# Fitting a nanobody to the DNA polymerase III chi subunit

How do you grip a protein surface that mixes exposed aromatic rings with charged side chains? The rings invite nonpolar cover, while the charges need either water or a partner to replace it. That is the problem posed by our site on the DNA polymerase III chi subunit from Alphaproteobacteria, and we approach it with a nanobody of 123 residues.

Here is the target: MRVDFYHLQRSSLEQVLPKLAQMCYSRGLRLLIRTSVEDRAEYLNGLLWTYDANSWLPHGTQKDGYDAEQPVYITSAENNPNNATVVMLTDGGSFDEIKTFERCLNIFDGNDEDAVIQARKLWKSAVEARAEAYYWQQSADGRWEMKASKVPEEEGK

Here is the starting nanobody: QVQLVESGGGLAQAGGSLRLSCAASGRTLSNFQYAWFRQPPGKEREFVAAGYWGGSSPYYADSVKGRFTISRDNAKNTVYLQMNSLKPEDTAVYYCAAATVSSSISSSGESYWGQGTQVTVSS

Predicted starting complex, target first:
Amino acid sequence: MRVDFYHLQRSSLEQVLPKLAQMCYSRGLRLLIRTSVEDRAEYLNGLLWTYDANSWLPHGTQKDGYDAEQPVYITSAENNPNNATVVMLTDGGSFDEIKTFERCLNIFDGNDEDAVIQARKLWKSAVEARAEAYYWQQSADGRWEMKASKVPEEEGK
Amino acid sequence: QVQLVESGGGLAQAGGSLRLSCAASGRTLSNFQYAWFRQPPGKEREFVAAGYWGGSSPYYADSVKGRFTISRDNAKNTVYLQMNSLKPEDTAVYYCAAATVSSSISSSGESYWGQGTQVTVSS
Repeated sequence: MRVDFYHLQRSSLEQVLPKLAQMCYSRGLRLLIRTSVEDRAEYLNGLLWTYDANSWLPHGTQKDGYDAEQPVYITSAENNPNNATVVMLTDGGSFDEIKTFERCLNIFDGNDEDAVIQARKLWKSAVEARAEAYYWQQSADGRWEMKASKVPEEEGK
Repeated sequence: QVQLVESGGGLAQAGGSLRLSCAASGRTLSNFQYAWFRQPPGKEREFVAAGYWGGSSPYYADSVKGRFTISRDNAKNTVYLQMNSLKPEDTAVYYCAAATVSSSISSSGESYWGQGTQVTVSS
């Protein structure tokens, strides 16, 4: 189990989420994007249609049907309809909600104090469960830099 | 291999209607998500509408919601865009597109684009 924490500072969710989703898709990894409320799932569904004028990321929601066929699935429910191995959290979540996945991508707004608190709680729970945890921030040129990590039995720092 | 050919474009007056067709050949679209995009003069290509095979709920860009309807005819292997209440800002080259929704992404992603059909809406 691996959890990656993407700290949004100057970049928005709208800039980061589609790139991470595209990365999963191009690597053949099924992705579940989980939101706290349905209105947000509908918003992100629309975003994945419009984020890049020259590309197309296949994706779906409950309204689209054929759940098991979707390479990228967006839901506010606590389920896994497309049999994803990677879960992406846009609004935080507990380790119990993600522990059945191989990997979690936790995207959180660094300017939202409650989001930071929830991200730290998830970090603590993941470490206590002996998951690998990695924390990322963007440099000024847009590259993700690892700022912290915790790896069971191999992390001696 | 899939080939997509659009038809039904042309000149319309504001408030009028046009129906675009996108005929697919080579393979059935049963494993594809299908969409319409458009490129207004001097602008980047933008999303218009999308749907899945199997009759899923269509999705529309806000600028066309309530005016345009995407549909398909599986027997004819054809996707349609019904455009009502046309506006001058709907003037664009309209492209039909299709992409696989298969779980296998180890091969290059398979997306197909038509050549486009011009829609011109005059006031």

Nothing here is measured: all structures and binding effects come from computation. Residues are numbered sequentially along each chain, without an antibody numbering scheme.

At the outset, the binder's Gln33, Phe47, Ala50 and Tyr59 surround the target's Trp49, and its Gln33, Ala35, Ala97 and Ala99 meet the target's Trp56. Of the binding loops, CDR2 reaches the target's Lys63 to Gln70, and CDR3 lies by its Tyr25. Every mutation is in the binder, and we compare each mutant with the best design so far, the parent sequence.

## The Trp49 face and its borders

For the binder carrying S56L and Y59A, predicted association with the target is disfavored relative to the parent sequence. In the parent's CDR2, Ser56 rests against the target's Asp64, and Tyr59 covers its Gly46 and Trp49. The mutant cannot be placed reliably. Losing that aromatic cover could be costly, as could putting leucine beside a carboxylate, and we cannot separate the two.

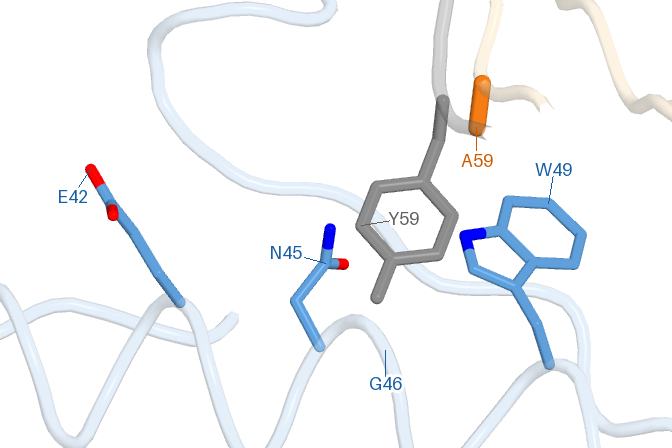
Y59A near the target's Glu42, Asn45, Gly46 and Trp49, with the old side chain gray, the new one orange and target residues blue. Each close-up shows one of several predicted models, with close polar atoms joined by dashes; only those that persist from model to model count as bonds in the text.

The A50G and S103H mutant is expected to gain a great deal of affinity, and it becomes the parent sequence. In CDR2, Ala50 presses on the target's Trp49, which glycine only grazes. In CDR3, Ser103 hardly reaches the target, while histidine lies against its Tyr25, Gly28 and Pro71.

The wider interface shifts too. The binder's Phe37 and Trp113 now meet the target's Ala53 and Asn54, respectively, and its Ser108 hydrogen-bonds to the backbone of target Ser26. The binder's Trp53 leaves target Tyr66, and its Tyr52 gives up target Gln70. Perhaps removing a methyl group lets the proteins settle together differently, though this pair alone cannot assign credit.

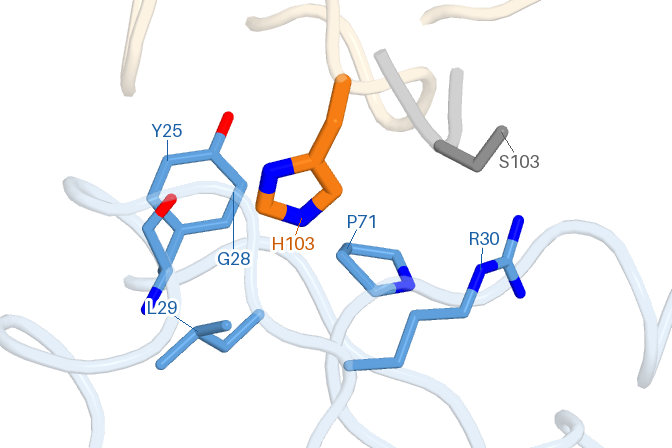
S103H with the target's Tyr25, Gly28, Leu29, Arg30 and Pro71.

Here is the call for G50L with S57Y: predicted binding is sharply down. The parent's Gly50 skims the target's Trp49, and its Ser57 sits against target Lys63. With both CDR2 residues enlarged, no dependable complex emerges. Crowding is plausible at either position.

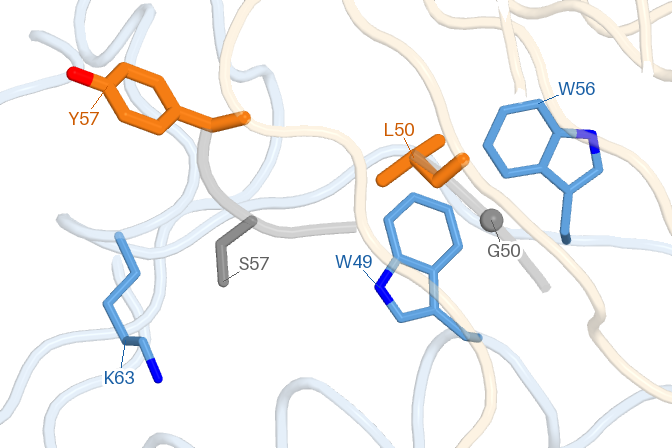
S57Y and G50L with the target's Trp49, Trp56 and Lys63.

## Polar contacts along the loops

Y52F in the binder leaves predicted binding about as it is, so we keep the parent. Its Tyr52 now lies on the target's Tyr66 and hydrogen-bonds to its Glu69. Phenylalanine preserves the ring contact without that bond, suggesting that the hydroxyl adds little. Elsewhere, the binder's His103 picks up target Arg30, and its Ser108 loses the hydrogen bond.

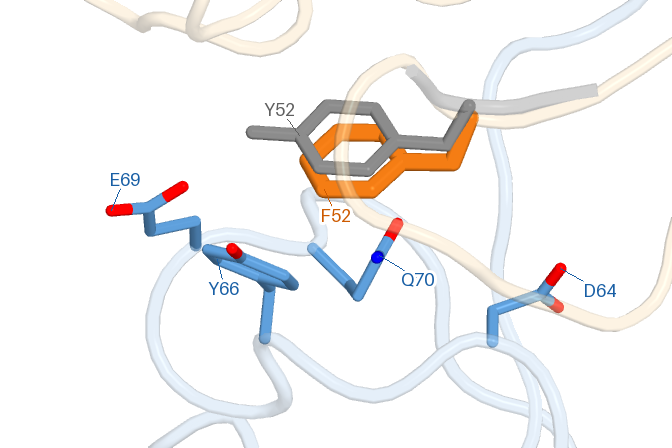
Y52F with the target's Asp64, Tyr66, Glu69 and Gln70.

The binder bearing H103S is modelled to engage the target about as tightly as the parent does. Serine trades histidine's packing for a hydrogen bond to the target's Arg30, and the binder's Ser108 bond again disappears. This mutant differs from the start only by A50G, so we can infer that glycine supplies most of the earlier gain. His103 stays in the parent.

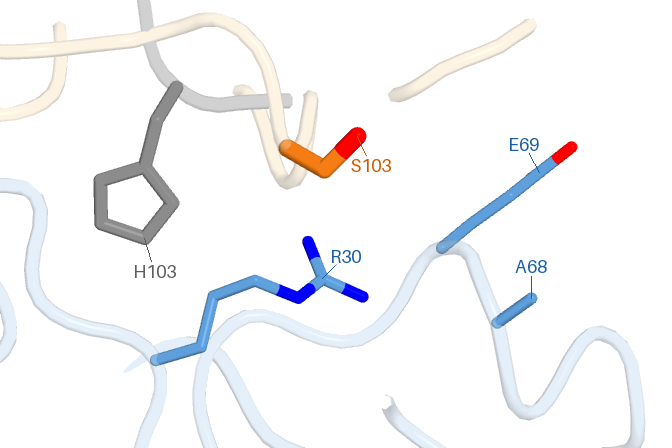
H103S, with the old binder laid onto the new pose, beside the target's Arg30, Ala68 and Glu69.

With S56E, computed association is on par with the parent, which stands. The binder's Ser56 hydrogen-bonds to the backbone of target Lys63, whereas glutamate finds no lasting partner and presumably stays in water. The Ser108 bond goes as well, so neither bond appears essential.

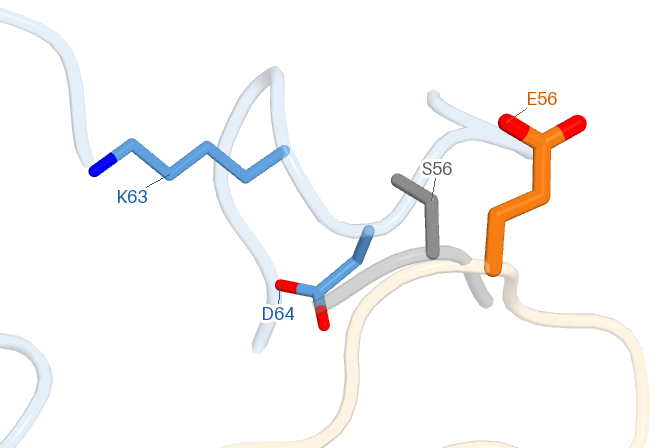
S56E beside the target's Lys63 and Asp64.

## Small residues facing the target

The A35G and G109V mutant is predicted to lose much of its affinity. In CDR1, Ala35 touches the target's Trp56, and glycine gives that up. In CDR3, Gly109 only brushes target Tyr25, while valine packs against both that ring and target Pro58. The binder's Tyr52, His103 and Trp113 gain contacts, but Phe37 leaves target Ala53 and the Ser108 bond breaks. Either the missing methyl or the added valine may disturb the fit; new contacts do not guarantee a better one.

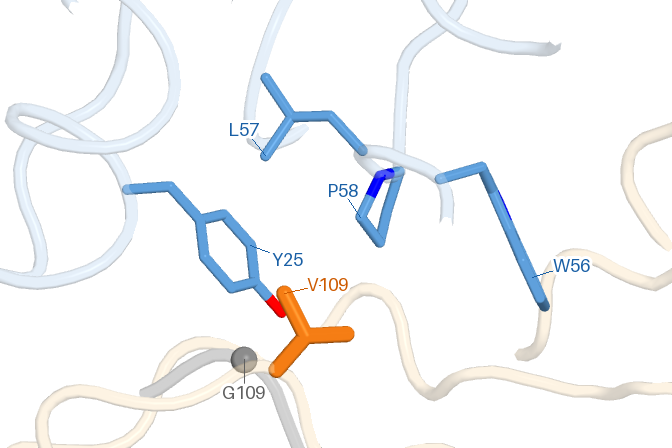
G109V with the target's Tyr25, Trp56, Leu57 and Pro58.

For G55S with G109R, the forecast for binding is flat, and neither is carried forward. Gly55, in CDR2, scarcely meets the target, while serine touches and hydrogen-bonds to its Asp64. Arginine at 109 holds no stable contact. An exposed hydrogen bond may earn little because it replaces bonds to water, although the two mutations could also offset each other.

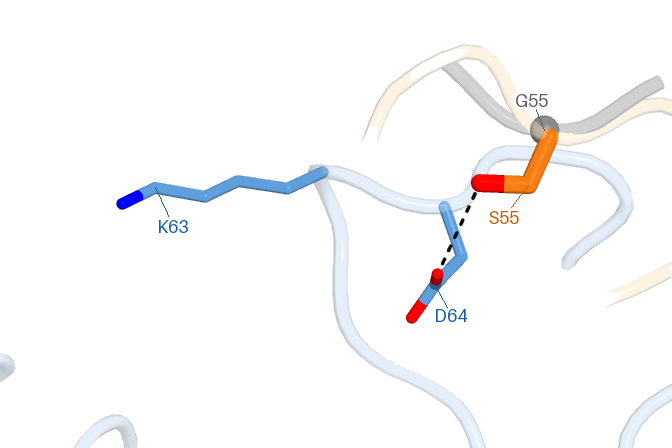
G55S beside the target's Lys63 and Asp64.

G50R greatly weakens predicted binding. Where the binder's glycine just clears target Trp49, we now have a long, charged side chain, and no credible bound arrangement is found. This mutation comes alone, so the loss belongs to position 50. Since even alanine appears to fare worse than glycine, lack of room is the simplest reading.

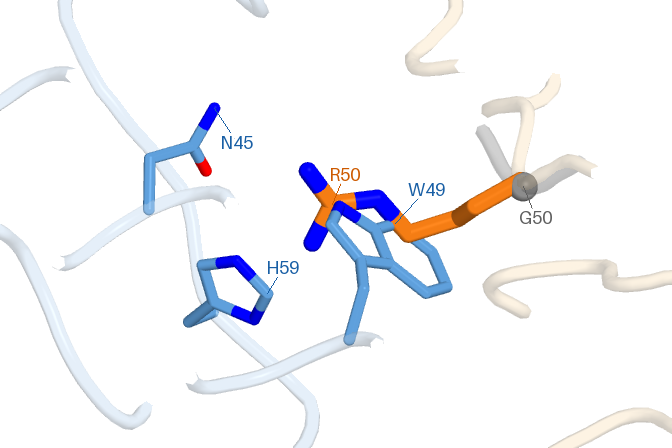
G50R, laid onto the earlier design's pose, with the target's Asn45, Trp49 and His59.

The binder bearing G50E and G109L is expected to hold the target far less tightly than the parent does. The parent's glycines lightly touch the target's Trp49 and Tyr25, respectively, and the mutant's position is too uncertain to read contacts from. Glutamate may crowd the tryptophan as arginine seems to, but leucine could share the blame.

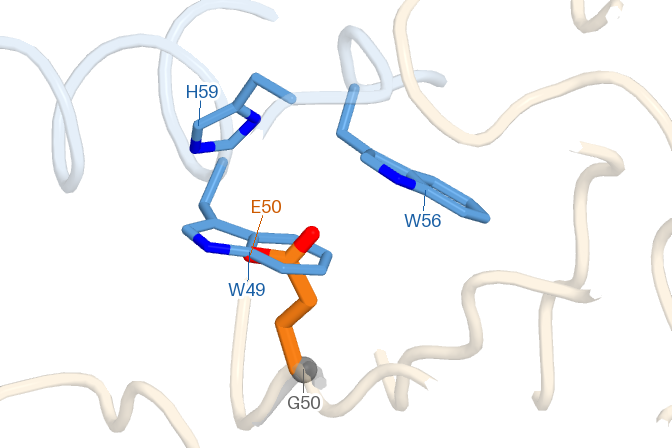
G50E, laid onto the earlier design's pose, with the target's Trp49, Trp56 and His59.

## CDR2 from Tyr66 to Trp49

For the binder carrying G54R, predicted association is favored over the parent, and this becomes our parent sequence. Gly54 makes only glancing contact with the target's Tyr66. Arginine lies against that ring and forms a salt bridge with target Glu69. Its hydrocarbon stem and positive tip suit an aromatic residue beside an acid, and either feature might explain the gain.

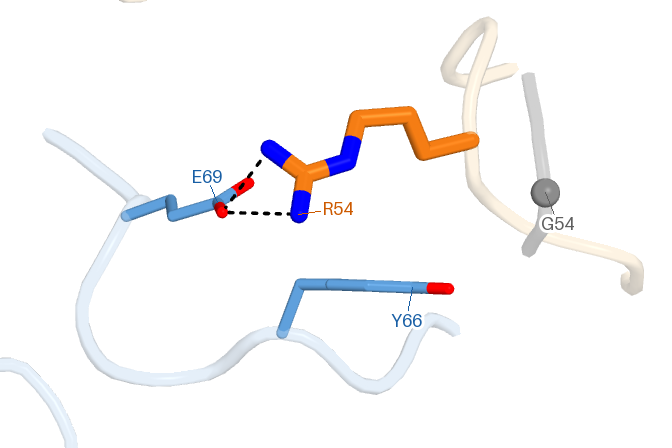
G54R with the target's Tyr66 and Glu69.

The G50F and Y52H mutant is computed to lose affinity heavily. In the parent, Gly50 lies by the target's Trp49, and Tyr52 engages its Tyr66 and Glu69. The mutant yields no trustworthy complex. A ring at 50 fits our crowding explanation, though histidine's share is unknown.

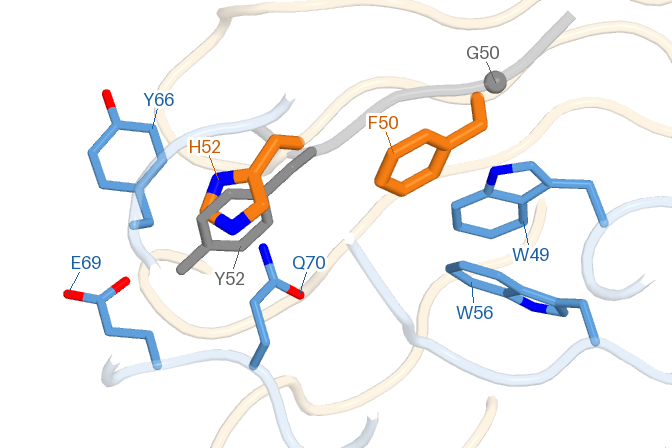
Y52H and G50F with the target's Trp49, Trp56, Tyr66, Glu69 and Gln70.

The call for Y52M is that predicted binding stays level, so Tyr52 remains. Methionine still covers the target's Tyr66 but drops the bond to its Glu69. Meanwhile the binder's Gly55 backbone hydrogen-bonds to that tyrosine, and its Ser56 meets target Asp64. Nonpolar contact seems sufficient at 52, even without a ring.

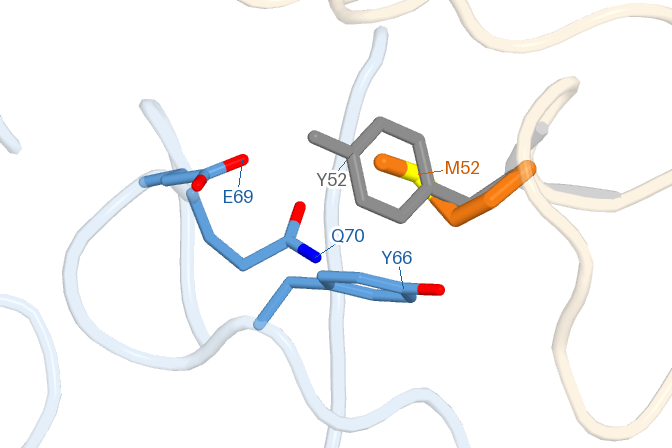
Y52M with the target's Tyr66, Glu69 and Gln70.

R54L leaves modelled binding essentially unchanged, and the parent keeps arginine. Leucine retains the contact with target Tyr66 but cannot form the salt bridge to target Glu69. This suggests that covering the ring, which both residues do, matters more than the charge.

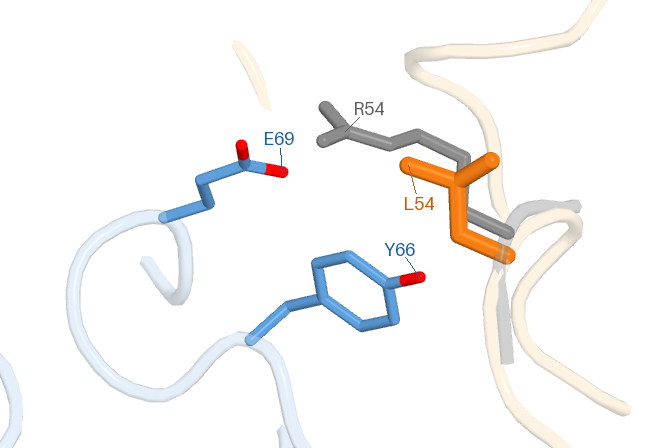
R54L with the target's Tyr66 and Glu69.

The binder bearing G55I and Y59L is predicted to engage the target much less tightly than the parent does. Isoleucine finds no steady contact where Gly55 brushes the target's Asp64 and Tyr66. Leucine at 59 keeps target Trp49 but loses target Gly46. The binder's Tyr52 regains target Gln70, while its Phe37 leaves target Ala53 and its Arg54 salt bridge breaks. A branched residue may strain the loop, or leucine may cover the helix poorly; the pair leaves this open.

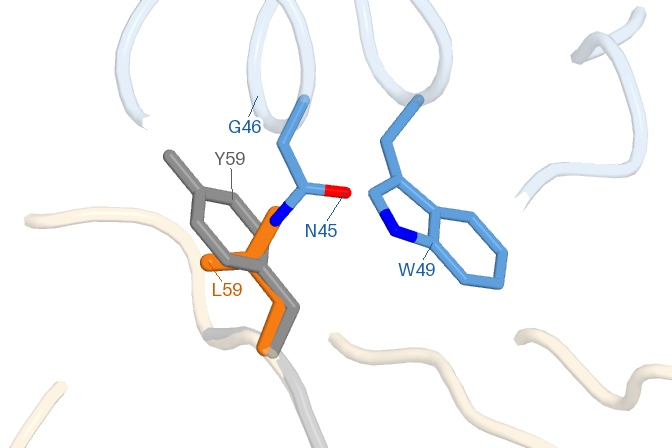
Y59L with the target's Asn45, Gly46 and Trp49.

## What this target wants

The best design carries A50G, S103H and G54R. It is predicted to bind far better than the start, with a confidently modelled interface.

Here is its sequence: QVQLVESGGGLAQAGGSLRLSCAASGRTLSNFQYAWFRQPPGKEREFVAGGYWRGSSPYYADSVKGRFTISRDNAKNTVYLQMNSLKPEDTAVYYCAAATVSHSISSSGESYWGQGTQVTVSS

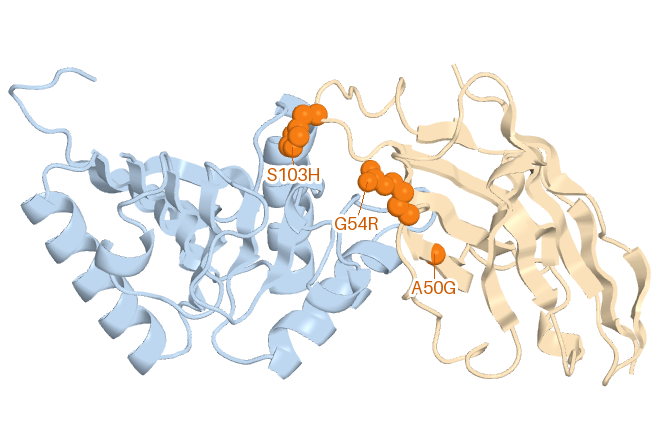
The whole final complex, with the target pale blue, the binder pale orange and side chains that differ from the start as orange spheres.

The predictions favor a close fit around the target's Trp49 and Trp56. In the binder, Gln33 touches both and hydrogen-bonds to target Trp56 and the His59 backbone. Phe47 and Tyr59 flank the first tryptophan, while Ala35, Phe37, Ala97 and Ala99 meet the second. Most of these residues are never mutated, so their importance is inferred from the structure.

The clearest preference is glycine at binder position 50, where every larger residue tried, charged or nonpolar, accompanies poorer predicted binding. At the target's Tyr66, the predictions favor side chains that cover the ring: arginine or leucine at 54, and tyrosine, phenylalanine or methionine at 52. Polar bonds at the rim look individually dispensable, and position 103 accepts histidine or serine.

Above all, the predictions argue against filling the space beside the target's Trp49. They also lean against shrinking the binder's Tyr59 or Ala35, or placing bulky nonpolar residues at 55 or 109, although those cautions rest only on paired mutations.